# A minibinder against the lipoprotein Blc

## The starting design and how it sat

The starting design was a four-helix minibinder of 70 residues, set against the outer membrane lipoprotein Blc of Sinimarinibacterium flocculans.

Target sequence: MRTLWLCCILLLTACASAPKAPLPAPAQPLDVERFLGRWYIIANIPYIGERGDVGSYVEYHARDDGRIDDLYFFRDGSLHAPLEQMSGVAKIVDTTTNAHWKAQFFWPLWFSFHVLYVDEDYRHTLVGTPDRDLGWIYARTPQLDPATLDALFDRLVAAGYRREQFVMIPQRPAGASAP

Starting binder: SEELKKEYEEFKKLALKVIKLAKENGEYELYDYLDAIADNEDKLQMFFEAAPQNGYEQLKKFFKKIIKKN

Co-folded model of the target and the binder:
């Protein structure tokens, strides 16, 4: 019976940390091969290094070592600015879900993120962090219809985000693709 | 070498600015990570010397990007 006392004491000390509810995960383990390729960033809560980036997208490519090339493309402040790139490497931390990733763009810093949702056709993805202080809406196309976008935001709100945290990221028109 | 010392001093200057910006902007994971390295000259130098050369160029670009945008 003394073991329950120690559990109660530990719970009280854990409450000082004020943890958030667990992030949602995809209904099925993420199919990594289907997840590869280009994802346009439609909206995000920008990390300090992403502020003011426009026309942004990521590309994921399989590596021979079992990790993933994580290529971030962006334009500095204007869709007319040159396309720039930062190259990193990602690894999947939780192979049960394939939804918890870490990315490194420079040694030795690793950045954790979580895939919260991907639709059945792998055309729309939500990515976030446990504290809900960062988030991304990904799509295979640079524009989304309003109904699809609203549904994705509703999912983020249900996951504990506020819609006003997000900035819409300007994208070049479909068919005007740059390299 | 003189060239390496010059590169380190530039790196240190950029790193300290980014640490301050990270704290001011509530980027506490980045702040905690860099601050643990930067609050000791020996740790900061070890971090600089351990970075691969092409990794250093991308890290410098990242620091400059943060400084420019904030």
């Amino acid at each position: 019976m003394r073991t329950l006392w120690l559990c109660c004491i530990l719970l009280l000390t854990a409450c000082a940390s004020a943890p958030k509810a667990p992030l949602p995960a995809p209904a099925q383990p993420l199919d990594v091969e289907r997840f590869l390729g280009r994802w346009y960033i439609i909206a995000n809560i920008p990390y300090i290094g992403e502020r003011g980036d426009v026309g942004s997208y990521v590309e994921y490519h399989a590596r021979d070592d079992g990790r993933i090339d994580d290529l971030y493309f962006f334009r500095d402040g204007s869709l007319h600015a040159p396309l720039e790139q930062m190259s990193g490497v990602a690894k999947i931390v939780d192979t049960t879900t394939n939804a918890h990733w870490k990315a490194q763009f420079f040694w030795p810093l690793w950045f954790s993120f979580h895939v919260l949702y991907v639709d059945e056709d792998y055309r729309h993805t939500l990515v976030g962090t446990p504290d809900r202080d960062l988030g991304w809406i990904y799509a295979r196309t640079p524009q989304l219809d309003p109904a699809t976008l609203d549904a994705l935001f509703d999912r983020l709100v249900a996951a504990g985000y506020r819609r006003e945290q997000f900035v819409m990221i300007p994208q070049r028109p479909a068919g005007a693709s740059a390299p | 070498s003189e060239e390496l010392k010059k590169e380190y001093e530039e790196f240190k200057k950029l790193a300290l600015k980014v640490i301050k910006l990270a704290k001011e902007n509530g980027e506490y994971e980045l702040y905690d990570y860099l601050d643990a390295i930067a609050d000791n000259e020996d740790k900061l130098q070890m971090f600089f010397e351990a970075a691969p050369q092409n990794g250093y160029e991308q890290l410098k670009k990242f620091f400059k990007k943060i400084i420019k945008k904030n």

The binder's Tyr33, Phe47, Ala50 and Leu59 lay against a hydrophobic target loop running from Phe105 to Trp110. Its Asn25, Glu27 and Ile66 met the target around Tyr47 and Ile48. Along binder helix 4, Phe62 reached the target's Tyr47, Met86 and Phe106, while lysines paired with the target's Asp53, Asp76 and Glu84.

Every structure and outcome here was computed, with the modelled interface as the basis for judgment, and none was measured. Each trial made one swap in the incumbent, the best design up to that point.

## Along the target's Phe105 to Trp110 loop

We began with tyrosine in place of the binder's Gln58, which was expected to weaken the complex. On helix 4, glutamine had touched the target's Met86 and Ser87 and hydrogen-bonded to the backbone of Ser87 and Phe105. The variant had no reliable placement, perhaps because a rigid ring could not reproduce those bonds.

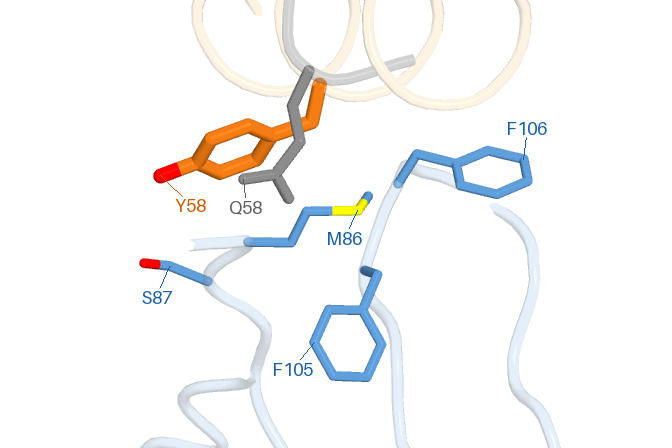
Tyrosine in place of Gln58 near the target's Met86, Ser87, Phe105 and Phe106, with the old side chain gray, the new one orange and target residues blue. The close-ups each come from a single predicted structure, whose polar contacts are dashed; the discussion ignores those that don't recur across predictions.

With isoleucine in place of Phe47, on helix 3, the binder showed about the same predicted affinity as the incumbent. Phenylalanine had rested on the target's Trp107 and Pro108, and isoleucine kept only Trp107. A smaller hydrophobic group apparently sufficed, but the swap was not adopted.

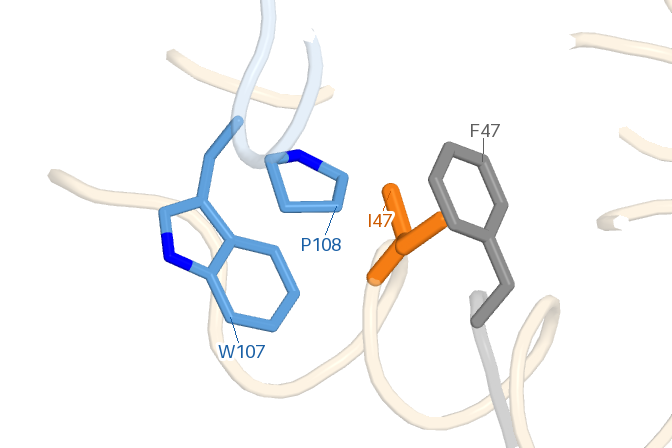
Isoleucine in place of Phe47, beside the target's Trp107 and Pro108.

Following lysine in place of that same Phe47, predicted affinity decreased. The model could not dock this variant with confidence. Together, the two trials suggested that the target's Trp107 and Pro108 needed a nonpolar neighbor, though not necessarily an aromatic one.

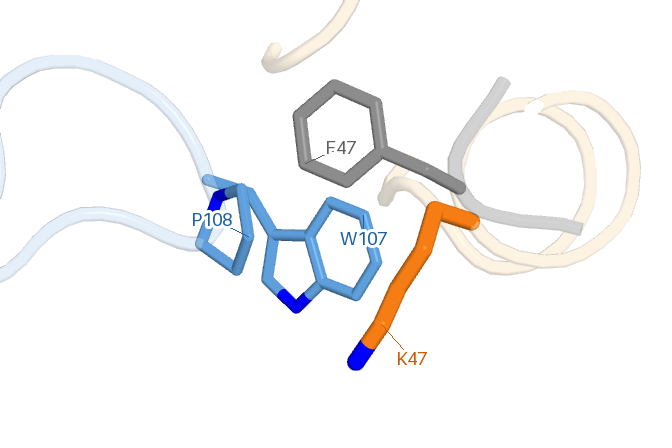
Lysine in place of Phe47, beside the target's Trp107 and Pro108.

Serine in place of Leu59, on helix 4, was expected to strengthen the complex, and this design became the incumbent. Leucine had leaned on the target's Phe106. Serine kept that contact and added a hydrogen bond to the backbone of the target's Trp107, while the binder's Tyr33, Leu34 and Phe47 now reached Phe106 too. The smaller side chain probably let that ring settle deeper among the helices.

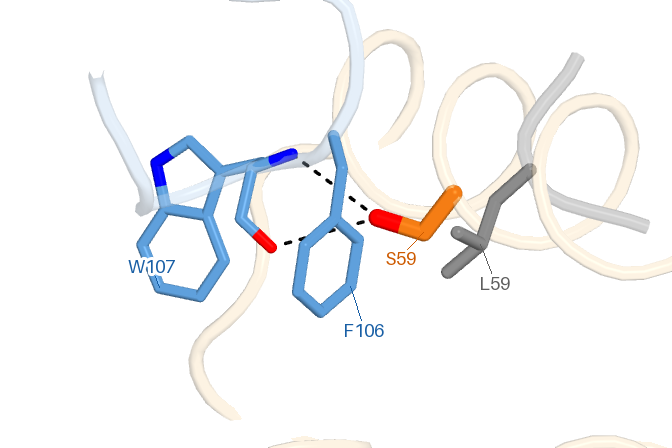
Serine in place of Leu59, with the target's Phe106 and Trp107.

With tryptophan in place of Ala51, in a binder loop, the design showed a predicted loss in affinity. Alanine had touched the target's Trp107, but tryptophan found no lasting partner, and the binder's Gln58 and Phe62 lost the target's Phe105. The bulky ring may have disturbed how the target loop was seated.

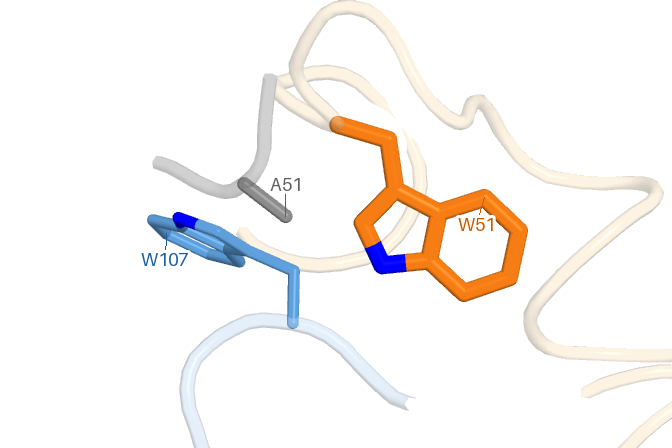
Tryptophan in place of Ala51, near the target's Trp107.

Modelled affinity decreased with glycine in place of Glu29. Glutamate had only grazed the target's Leu109, Trp110 and Phe111, and glycine made no consistent contact. So little was lost directly that the likelier cause was glycine's tendency to loosen a helix, here helix 2.

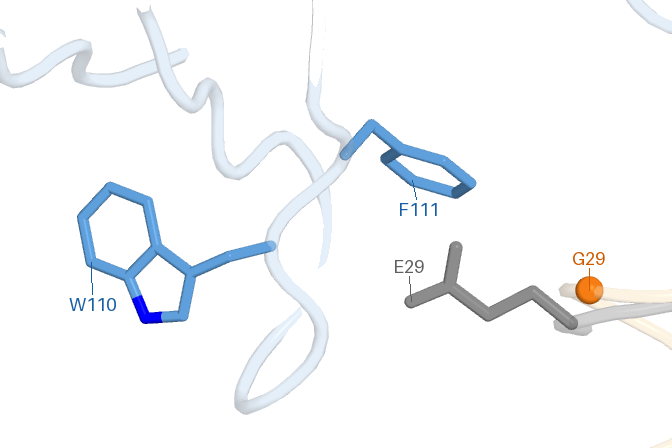
Glycine in place of Glu29, near the target's Trp110 and Phe111.

## Around the target's Ile48 and Arg51

Lysine in place of Glu27, in the loop after helix 1, was expected to weaken the complex. Glutamate had lain against the target's Tyr47 and Ile48, and lysine held neither. The binder's Ala50 gained the target's Trp107, but its Tyr33 lost Phe106. A positive charge may also have been unwelcome near the target's Arg51.

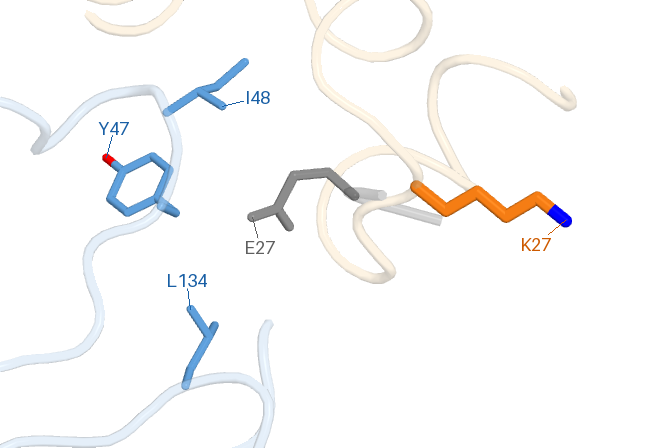
Lysine in place of Glu27, with the target's Tyr47, Ile48 and Leu134.

With aspartate in place of Ala22, the binder showed a large predicted loss in affinity. This helix 1 alanine had just brushed the target's Ile48, and the variant yielded no trustworthy complex. A charge in a tight, nonpolar spot could have upset the binder's own packing.

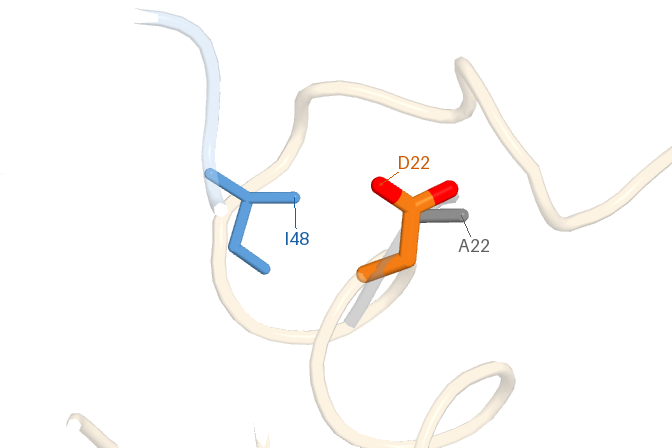
Aspartate in place of Ala22, near the target's Ile48.

Predicted affinity decreased following tyrosine in place of the terminal Asn70. Asparagine had hydrogen-bonded to the target's Arg51 and the backbone of Ile48. Tyrosine kept the Arg51 bond but merely rested against Ile48, and the binder's Asn25 lost both residues. The binder's Tyr33 also lost the target's Phe106. New contacts, including a salt bridge from the binder's Glu27 to Arg51, apparently did not compensate.

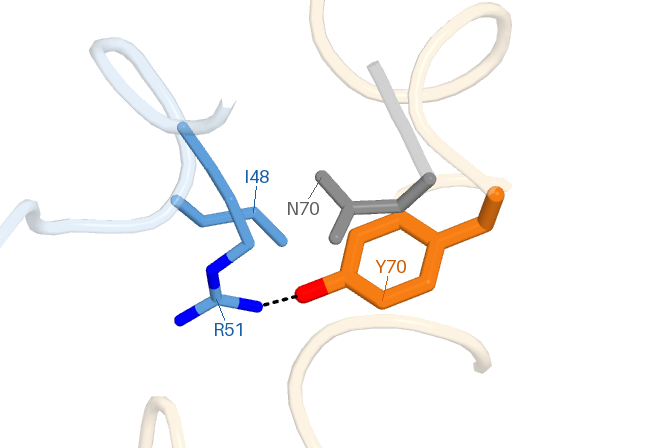
Tyrosine in place of Asn70, with the target's Ile48 and Arg51.

## The faces of the binder's helices

Arginine in place of Phe62 was expected to weaken the complex greatly. From helix 4, phenylalanine had nestled among the target's Tyr47, Met86, Phe105 and Phe106. With arginine, no convincing binding arrangement emerged, plausibly because burying a charge in that greasy pocket was too costly.

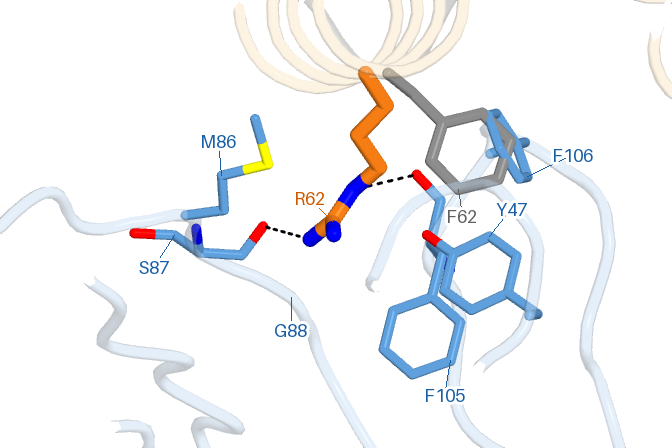
Arginine in place of Phe62, among the target's Tyr47, Met86, Phe105 and Phe106.

With glutamine in place of Leu30, on helix 2, the binder showed a predicted loss in affinity. Leucine had covered the target's Phe106. The binder now shifted, and glutamine met the target's Phe111 and Thr129, with a backbone-to-backbone hydrogen bond to Ser112. The binder's Tyr31 picked up Phe106 and Phe111, but its Tyr33 and Leu34 left Phe106, and its Glu29 approached the target's similarly charged Asp131. Leucine seemed to help hold the original seating.

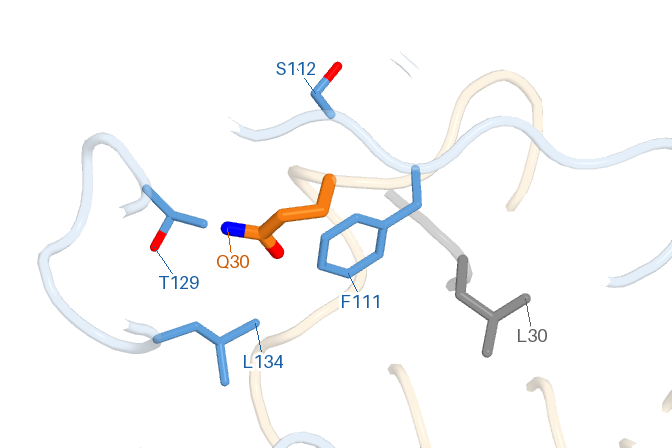
Glutamine in place of Leu30, with the old binder laid onto the new pose near the target's Phe111, Ser112, Thr129 and Leu134.

Computed affinity decreased with tryptophan in place of Phe62. Tryptophan kept all of phenylalanine's partners, added the target's Gly49 and Tyr72, and hydrogen-bonded to the backbone of the target's Phe105. These contacts did not explain the loss, though the larger ring may have been a strained fit.

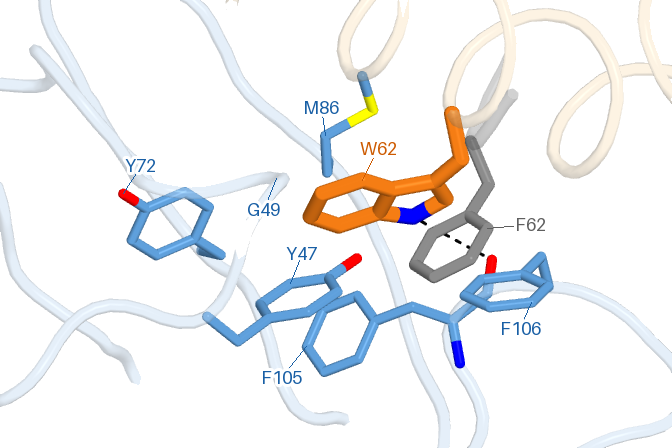
Tryptophan in place of Phe62, among the target's Tyr47, Gly49, Tyr72, Met86, Phe105 and Phe106.

Glutamine in place of Leu21 was expected to weaken the complex severely. Leucine, on helix 1, had made only glancing contact with the target's Ile48, yet the variant could not be placed with confidence. As with the neighboring Ala22, a nonpolar side chain may have mattered mainly for the binder's fold.

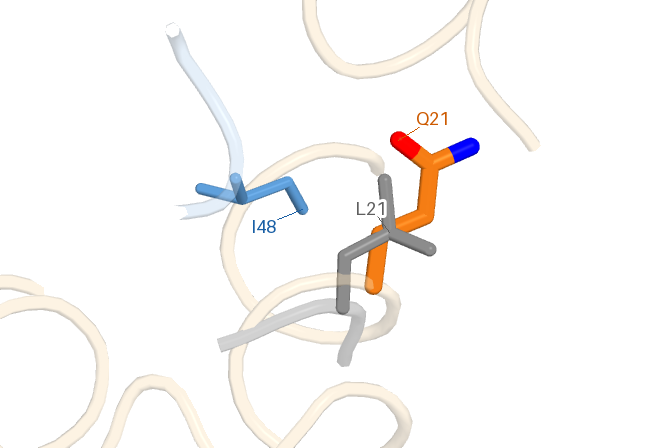
Glutamine in place of Leu21, near the target's Ile48.

With proline in place of Lys65, the binder showed a large predicted loss in affinity. Lysine had formed a salt bridge with the target's Asp53, bonded to the backbone of Gly49, and touched Phe74 and Met86. The variant had no dependable docking. Proline lacks the charge and probably also kinked helix 4, and this trial could not separate those effects.

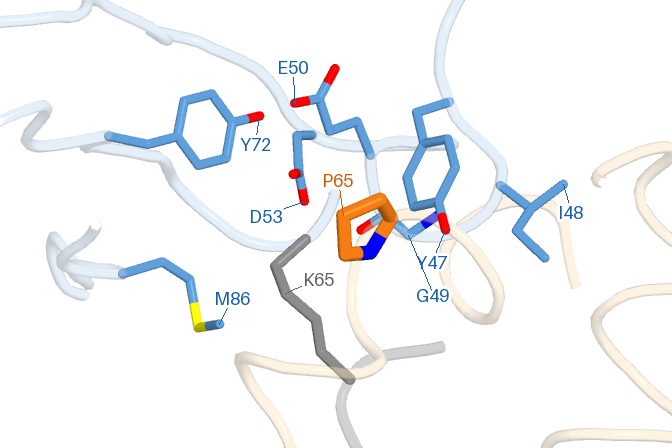
Proline in place of Lys65, laid onto the earlier design's pose near the target's Tyr47, Ile48, Gly49, Asp53 and Met86.

## Helix 2 and the binder loop beside the target's Trp107

Predicted affinity was roughly maintained with alanine in place of Pro52, and the incumbent stayed. Proline had touched the target's Trp107 from a binder loop, whereas alanine had no stable contact. The binder's Ala50 and Asn54 took up Trp107, which may have covered the loss.

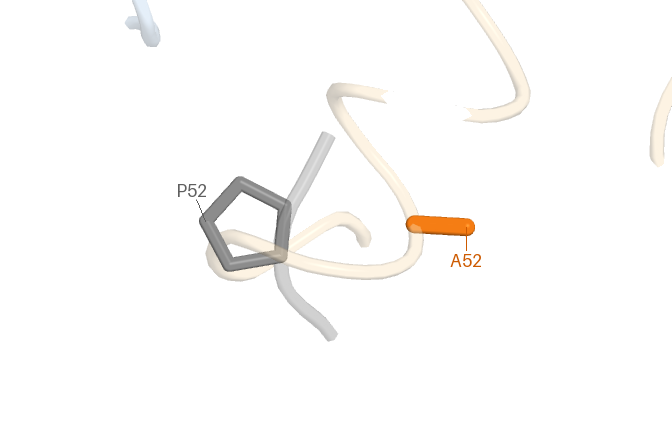
Alanine in place of Pro52, with the old binder laid onto the new pose and no target residue close enough to draw.

Phenylalanine in place of Tyr33 was expected to strengthen the complex greatly, and it joined Ser59 in the incumbent. Tyrosine had met the target's Phe106 and Pro108. Phenylalanine kept both and added Leu109, while the binder's Ala50 regained Trp107. Removing the hydroxyl probably suited this oily surface, outweighing the hydrogen bonds lost from the binder's Gln58 and Lys69 to the target's backbone at Ser87 and Arg51.

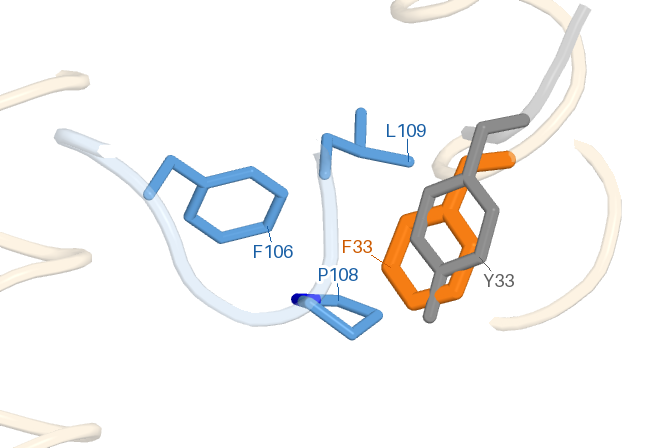
Phenylalanine in place of Tyr33, against the target's Phe106, Pro108 and Leu109.

With alanine in place of Ile37, the binder showed a large predicted loss in affinity. Neither side chain made lasting contact with the target, and the binder's Lys69 even recovered its bond to the target's Arg51 backbone. The contacts offered no explanation, but isoleucine may have supported helix 2 from within the core.

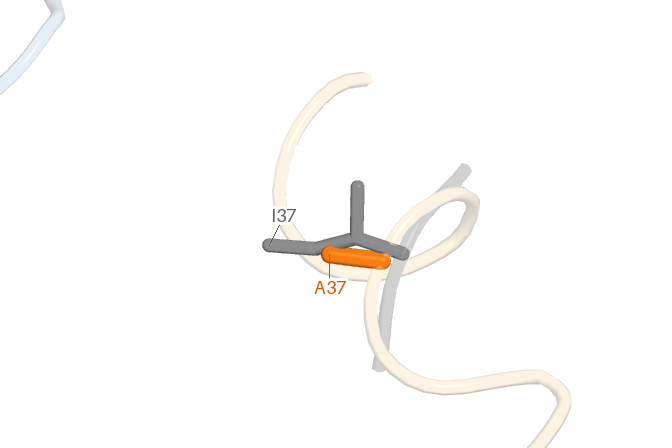
Alanine in place of Ile37, with no target residue close enough to draw.

## Helix 4 beside the target's Gly49 and Arg51

Predicted affinity increased following serine in place of Lys69, and the swap was kept. Lysine had touched the target's Gly49 and Arg51 and formed salt bridges with Asp53 and Asp76. Serine gave up those bridges but stayed against Gly49 and Arg51 and hydrogen-bonded to the backbone of both. The binder's Lys65 lost the target's Met86. Short, snug hydrogen bonds were perhaps worth more here than flexible salt bridges, especially with the binder's Lys65 and Lys68 still serving those aspartates.

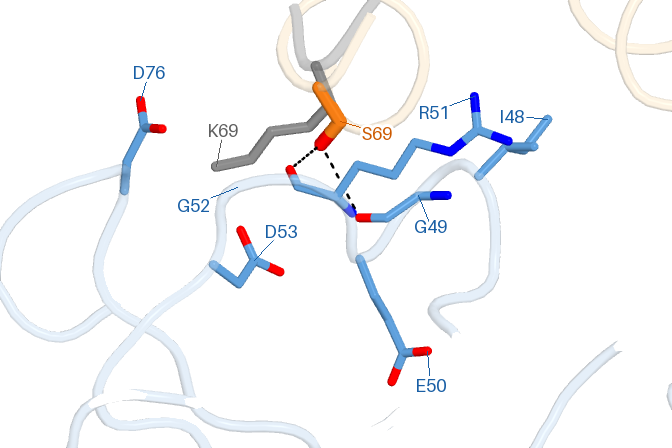
Serine in place of Lys69, with the target's Gly49, Arg51, Asp53 and Asp76.

## The resulting complex

The best design carried phenylalanine in place of Tyr33 and serine in place of both Leu59 and Lys69. It was predicted to bind far better than the start, with a confidently modelled interface.

Final binder: SEELKKEYEEFKKLALKVIKLAKENGEYELYDFLDAIADNEDKLQMFFEAAPQNGYEQSKKFFKKIIKSN

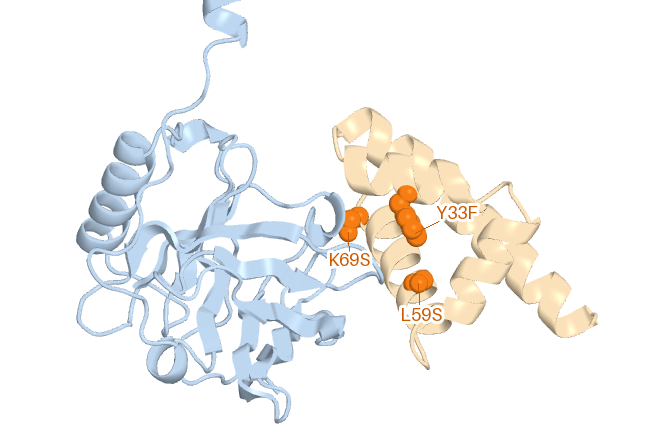
The whole final complex, with the target pale blue, the binder pale orange and the side chains that differ from the start as orange spheres.

## What this target wants

The predictions favored a nonpolar cradle for the target's Phe106 to Leu109, built from the binder's Leu30, Phe33, Leu34 and Phe47, with isoleucine tolerated at 47. They preferred a small serine to leucine at 59 and alanine to tryptophan at 51. At binder position 62, facing the target's Tyr47, Met86, Phe105 and Phe106, phenylalanine beat both tryptophan and arginine.

At the polar edge, they favored the binder's Lys65 against the target's Asp53, and compact hydrogen-bonding side chains, Ser69 and Asn70, against the target's stretch from Ile48 to Arg51. The binder's Glu27 and Gln58 also fared better than their replacements.

The predictions argued against charged or polar groups at hydrophobic contacts, added bulk at snug positions, and glycine or proline within the helices. They also favored keeping the binder's Leu21, Ala22 and Ile37, which had little or no contact with the target but may have held the binding surface in shape.